# Minibinder variants against octanoyltransferase

Target, octanoyltransferase from Chloroflexales: MRTLTVHYLGQIAYTAAWDIQRQLAAERSRGQIGDTLLLLEHPPTITLGNKARPDHVLASPAELAARGVAVVQSDRGGEVTYHAPGQLVAYPIFKLSQHGSDVGRYVRGLEESVIRVLAGYGLVGERVAGLTGVWVRNGAAKICAIGVKLSASGVTTHGLALNVDPDLSGFDLIVPCGITDRSVTSLAFELGQAPALAEVAERLIAQIGEVFALEPRVEALAM

Starting minibinder: MDLKEYVVEAFKEAAEKGEESNIIYDFDKSPEDLKFSDEEVAILEELGKDGELADKLVILVFS

Modelled complex:
């Protein structure tokens, strides 16, 4: 079974983690490293994906500055989303030729990994046709955002953001996808108390390893 | 035209012209699998050897 190298990066600025992803993706495309998974949190940050519209950010620049919220134009797929401490972010840097060169299977695999983590906590995670991410309560609330990019080199960047215990009020600063009849939730909200973020990360690593047939090994990043 | 074939041809054309190609794949709204053959992978990987060019030839995926 091929190795999955796992790096914990702690709490790191979105743009710093983005630079690391670009460096690792270049190394992966040259065969200098194997499949890699970055696990981290971001400080409060609104990111704008490829389809984001400016009017999806509801807060003024002054309000964002007062709350210490960064705004970053990203090159991932999707619209607007929000990151904050307590949200577990996972960035797989995968060469898809090792995974059947199948973009749909890759995204389905990320969804399945999260669904299996939720099942371990007694929650039923769901896919909702036409909507992004992983949802709970029969599609009523999004618990995990997914947005990815695949280059011609066959290497992935970006990934998923699973709400463990973030301050969900930050999501009031945006209108994701123009959808107003659904909410955002977290493990802390659904379970009535937050599991440790490190415990959720370990479960996610294990489920990604099973779904993608990789053997995880946690290592220090030598960049 | 097959979606896989469309992606390969769009990337080849953009590379020849020095242009970007951002292809949006919404697999929930498009039932076609975007699974590349070994020959298609070889073509895409050759285009992606140039790091600057690889960053201009991308598939953006929703879930």

All structures and binding effects described here were computed, not measured.

## Trial 1: Ile59Trp

Ile59, on the binder's second strand, packed against target Leu150 and shared a backbone hydrogen bond with it. Changing it to tryptophan was predicted to be severely damaging. The variant could not be placed reliably on the target, probably because an indole is too bulky to fit where the two strands pair.

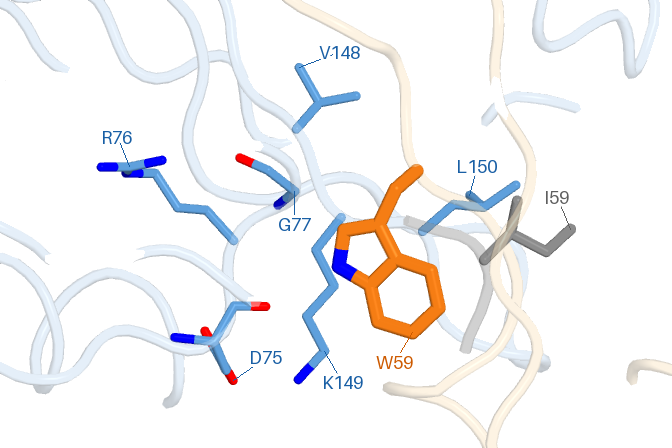
Ile59Trp laid onto the parent's pose near target Val148, Lys149 and Leu150, with the old side chain gray, the new one orange and target residues blue. In every panel, a dashed line is a polar contact in that particular model; only those that persist from model to model count as bonds in the text.

## Trial 2: Lys35Glu and Ser63Ala

The binder's loop residue Lys35 lay against target Asp102, while its terminal Ser63 hydrogen-bonded to target Glu111 and the backbones of Thr132 and Gly133. The pair was predicted to be harmful. No dependable pose emerged. Glutamate might repel Asp102, but this trial could not separate the two mutations.

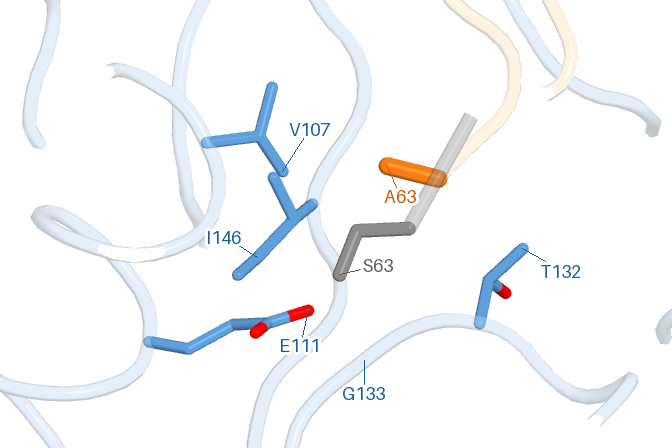
Ser63Ala with target Glu111, Thr132 and Gly133.

## Trial 3: Ala54Asn

Ala54, in the binder's third helix, only grazed target Ser151, Ala152 and Ser153. Asparagine was predicted to be beneficial, and this variant became the parent. Asn54 hydrogen-bonded to both serines and to the backbones of Ala152 and Ser153, although binder Val58 lost contact with Ser151. The amide likely satisfied polar groups that a methyl could not.

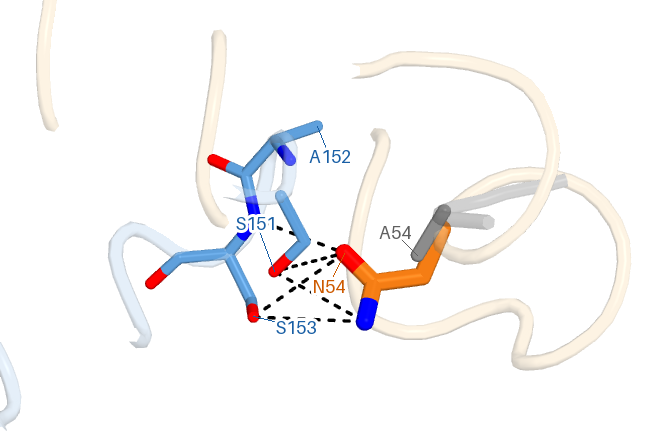
Ala54Asn beside target Ser151, Ala152 and Ser153.

## Trial 4: Val58Asn

On the binder's second strand, Val58 rested against target Lys149. The mutation was predicted to be helpful and was carried forward. Asn58 touched the same lysine, so the contacts did not explain the gain. A polar side chain may simply suit a charged neighbor better.

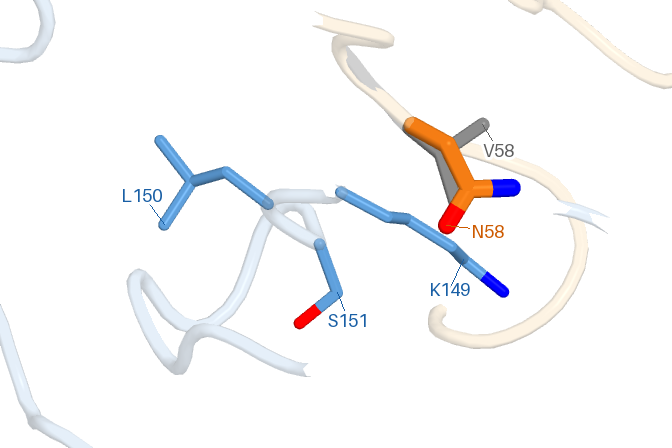
Val58Asn with target Lys149, Leu150 and Ser151.

## Trial 5: Phe27Pro and Gly51Glu

In the parent, loop residue Phe27 brushed target Gly104, Arg108 and Glu111, and Gly51 in the third helix had no consistent partner. Together the mutations were predicted to be advantageous, and both were kept. Glu51 formed a salt bridge with target Arg30, while Pro27 only skimmed Gly104. The new charge pair or a stiffer loop could account for the gain, but neither mutation was tested alone.

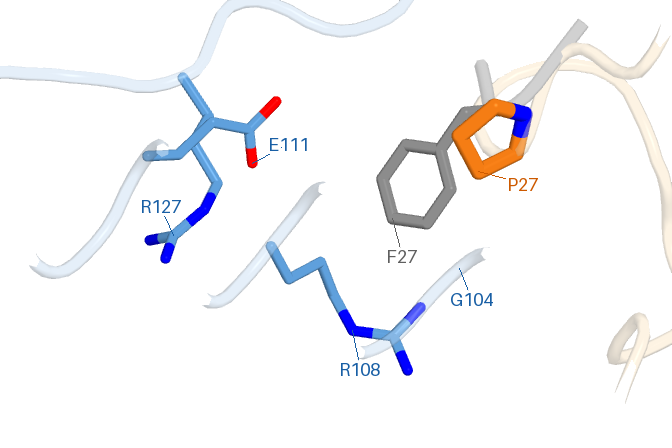
Phe27Pro near target Gly104, Arg108 and Glu111.

## Trial 6: Phe11Ala and Val61Ile

Phe11, in the binder's first helix, leaned on target Ala152. Val61, on its second strand, touched target Val107 and Val148 and paired with the Val148 backbone. This combination was predicted to be strongly deleterious.

Ala11 lost steady contact with the target. Ile61 kept valine's contacts and added target Val103, while binder Pro27 reached Val107 and Asn58 hydrogen-bonded to Lys149. Lost aromatic packing or crowding by isoleucine may have outweighed these additions, though neither cause was isolated.

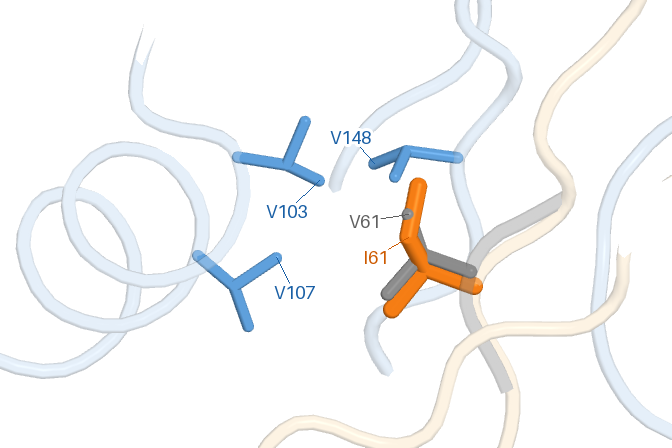
Val61Ile among target Val103, Val107 and Val148.

## Trial 7: Asn54Asp

Binder Asn54 hydrogen-bonded to target Ser151, Ala152 and Ser153 and packed against the last of these. Aspartate was predicted to be neutral, so the parent kept asparagine. All those contacts persisted, and the backbone of binder Ser63 gained a hydrogen bond to target Thr132. Both side chains offer an accepting oxygen at the same reach, which is probably what this loop needs.

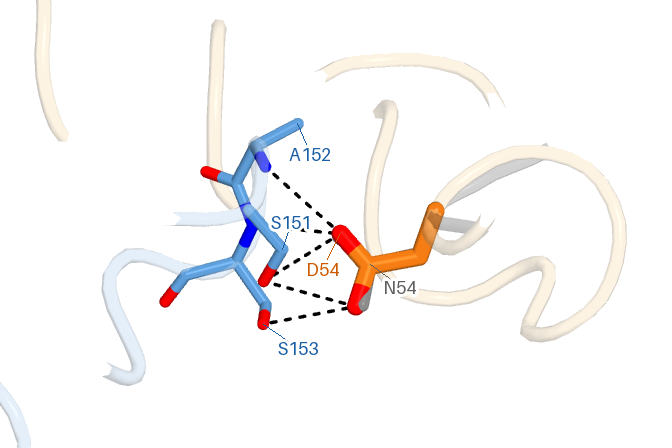
Asn54Asp beside target Ser151, Ala152 and Ser153.

## Trial 8: Ile24Glu

Ile24, on the binder's first strand, sat against target Lys51. Glutamate was predicted to be tolerated, with no real gain, and was not adopted. It kept the packing, formed a salt bridge with Lys51 and hydrogen-bonded to target Asn50. The cost of stripping water from a carboxylate may have cancelled the value of these bonds.

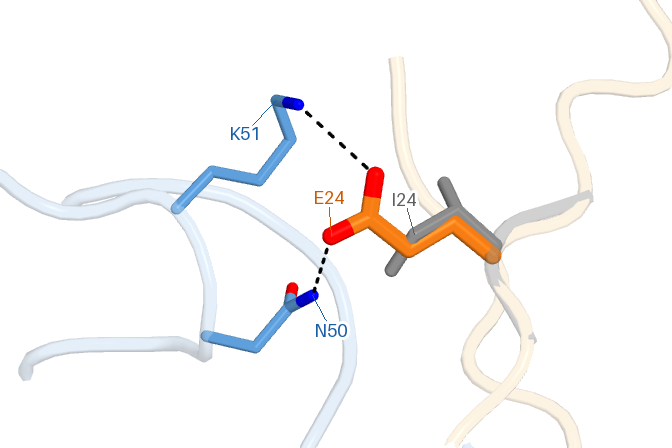
Ile24Glu with target Asn50 and Lys51.

## Trial 9: Lys35Leu and Asn58Ser

The binder's loop residue Lys35 touched target Asp102, and its strand residue Asn58 touched target Lys149. Replacing both was predicted to be damaging.

Each new residue kept the same partner. Elsewhere, binder Asp55 gained a salt bridge to Lys149 but approached the like-charged target Asp75, binder Phe62 met Gly77, and Tyr25 left Gly104. Removing a positive charge beside Asp102 would fit both this result and trial 2, but each included a second mutation.

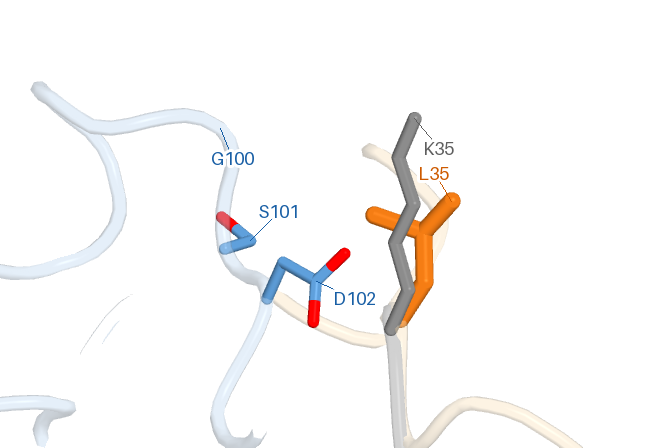
Lys35Leu near target Gly100, Ser101 and Asp102.

## Trial 10: Ser63Ala

In this parent, the terminal Ser63 lay against target Ile146 and hydrogen-bonded to its backbone. Alanine was predicted to be harmless but no better, so serine stayed. Ala63 made no lasting contact, suggesting that a bond from a mobile chain end was worth little. This cast suspicion on Lys35Glu in trial 2, although Ser63 had different partners then.

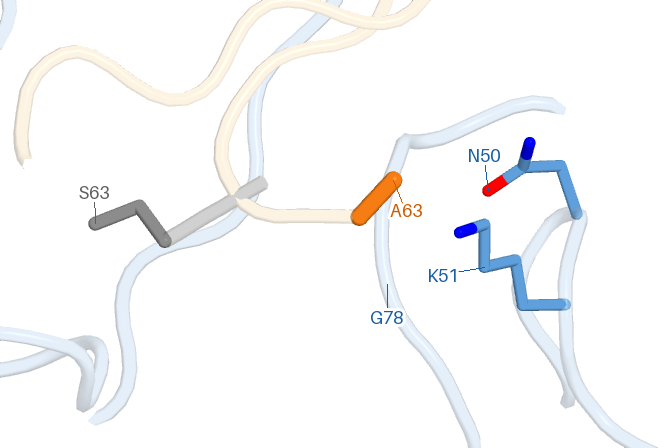
Ser63Ala, with the parent laid onto the variant's pose, near target Asn50, Lys51 and Gly78.

## Trial 11: Leu57Lys

Leu57, on the binder's second strand, packed against target Ala152 and paired with its backbone. Lysine here was predicted to be very harmful. Both contacts survived, leaving the loss unexplained at that level. Possibly the charge sat poorly in a nonpolar spot, or leucine helped support the binder's own fold.

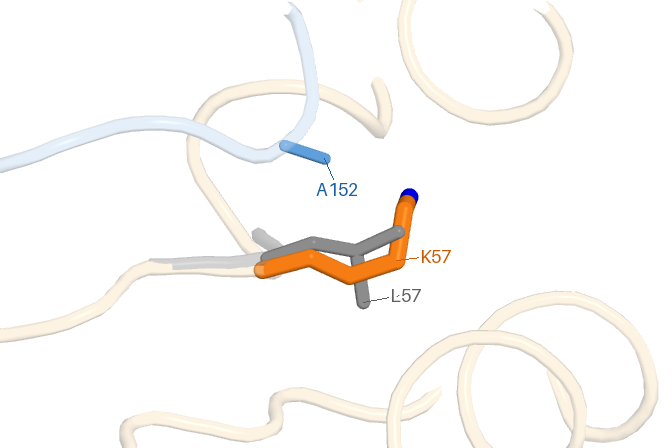
Leu57Lys beside target Ala152.

## Trial 12: Phe62Gly

Just past the binder's second strand, Phe62 contacted target Lys51, Gly78 and Glu79. Removing its side chain was predicted to be advantageous, and the variant became the parent.

The Gly62 backbone hydrogen-bonded to Lys51. New packing also appeared between binder Asp28 and target Ala129, Ile59 and Val103, and Ser63 and Leu131. A small, flexible residue probably let the tail and the surrounding interface settle more closely.

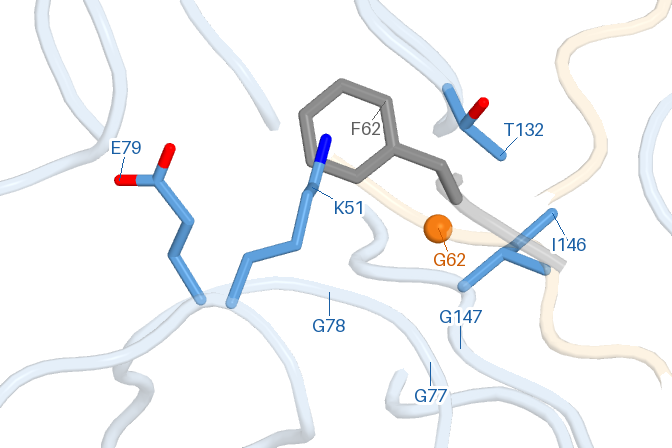
Phe62Gly with target Lys51, Gly77, Gly78 and Glu79.

## Trial 13: Leu34Asp

The binder's loop residue Leu34 held target Val103 through packing and a backbone hydrogen bond. The mutation was predicted to be deleterious.

Asp34 lost both interactions and only grazed target Asp102. Binder Tyr25 lost Gly104, and Ser63 traded packing against Thr132 for additional hydrogen bonds. A carboxylate was likely a poor match for a hydrophobic valine with an acidic neighbor.

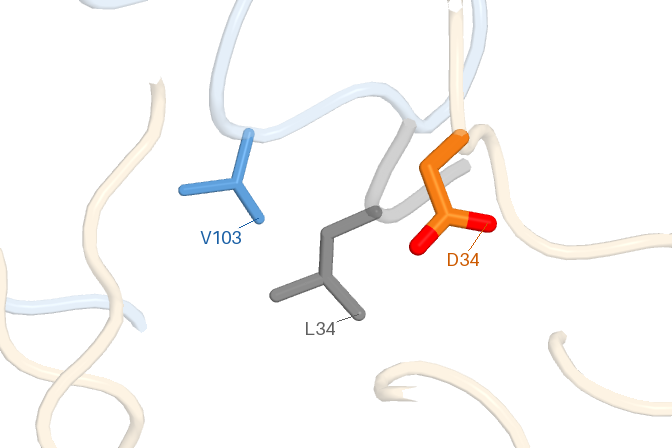
Leu34Asp beside target Val103.

## Trial 14: Ser63Trp

Binder Ser63 now touched target Leu131 and Thr132 and hydrogen-bonded to the backbones of Glu79 and Thr132. A terminal tryptophan was predicted to be harmful.

Trp63 packed against target Glu79, Thr132 and Lys142, and its backbone bonded to Lys51 and Thr132, but binder Gly62 lost its bond to Lys51. Since alanine had been tolerated, the likely problem was bulk displacing the tail.

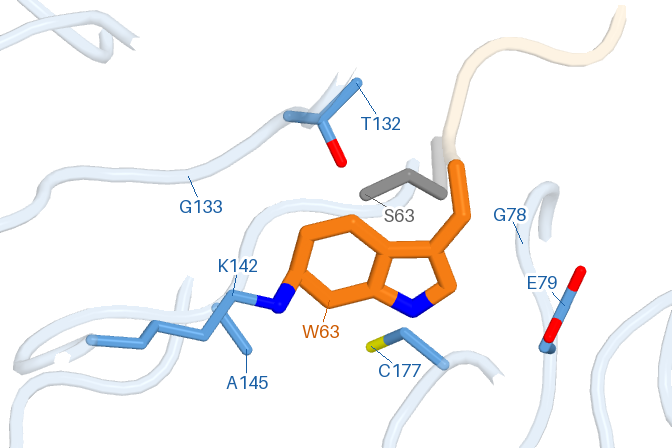
Ser63Trp among target Glu79, Thr132 and Lys142.

## Trial 15: Asn54Asp

This mutation recurred in the parent carrying Gly62, where Asn54 still hydrogen-bonded to target Ser151, Ala152 and Ser153. It was again predicted to be neutral and was not kept. Asp54 preserved the bonds and added packing against Ser153, supporting the idea that geometry mattered more than charge here.

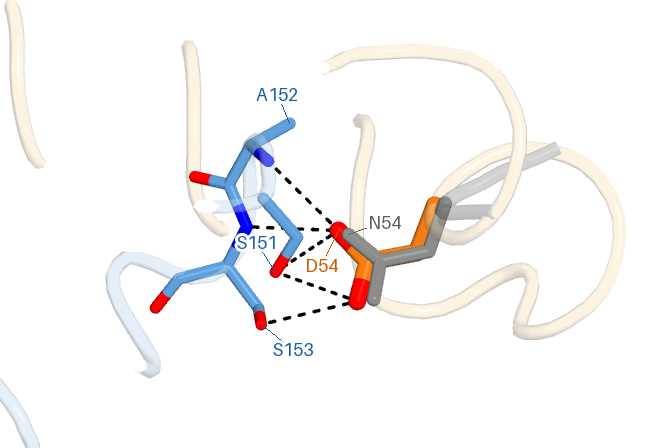
Asn54Asp with target Ser151, Ala152 and Ser153.

## Trial 16: Ile59Arg

The binder's strand residue Ile59 now packed against target Val103 and Leu150, still pairing with the Leu150 backbone. Arginine was predicted to be highly deleterious. As with tryptophan, no trustworthy pose resulted. This hydrophobic site probably had neither room for a long side chain nor a way to offset its charge.

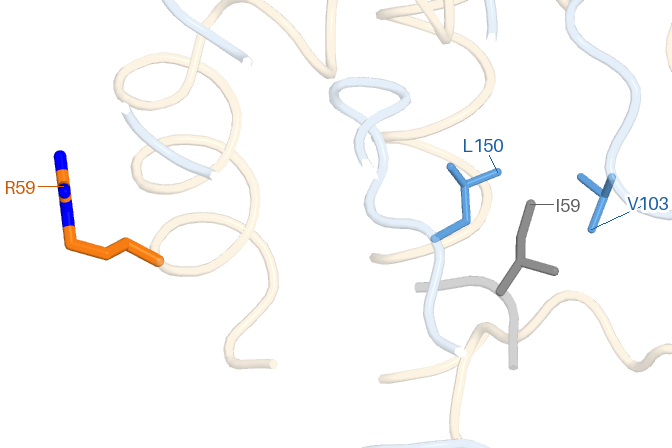
Ile59Arg laid onto the parent's pose near target Val103 and Leu150.

## What this target wants from a binder

The best design carried Phe27Pro, Gly51Glu, Ala54Asn, Val58Asn and Phe62Gly. It was predicted to bind far better than the start, with a confidently modelled interface.

Final sequence: MDLKEYVVEAFKEAAEKGEESNIIYDPDKSPEDLKFSDEEVAILEELGKDEELNDKLNILVGS

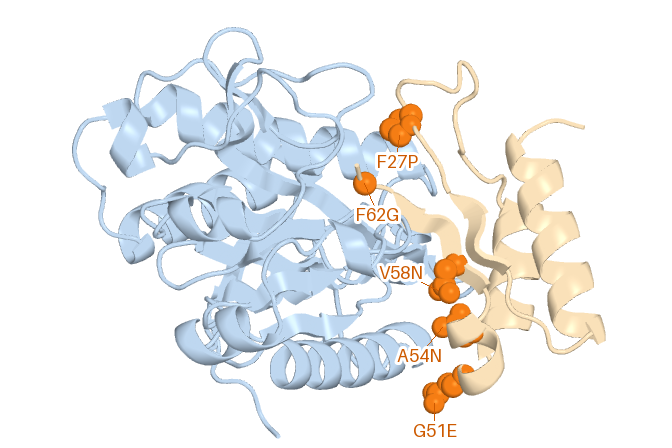
The final complex, with the target pale blue, the binder pale orange and side chains that differ from the start as orange spheres.

The predictions favor a binder strand whose backbone pairs with target Ala152, Leu150 and Val148 through Leu57, Ile59 and Val61. Positions 57 and 59 appear to need aliphatic side chains, with no positive charge at either and no large ring at 59. Binder Phe11 and Val61 are safest retained, since changing them together was very costly in the models. Beside the strand, the predictions favor hydrophobic Leu34 against target Val103 and, less certainly, Lys35 near target Asp102.

Around that core, they favor polar binder residues: asparagine or aspartate at 54 for the target's Ser151 to Ser153 loop, and asparagine at 58 beside target Lys149. Glu51, facing target Arg30, has support only in combination with Pro27. The tail does best when small, with glycine at 62 and serine or alanine at 63. Avoid aromatic bulk there and an acid at 34, and do not assume that extra contacts mean better predicted binding.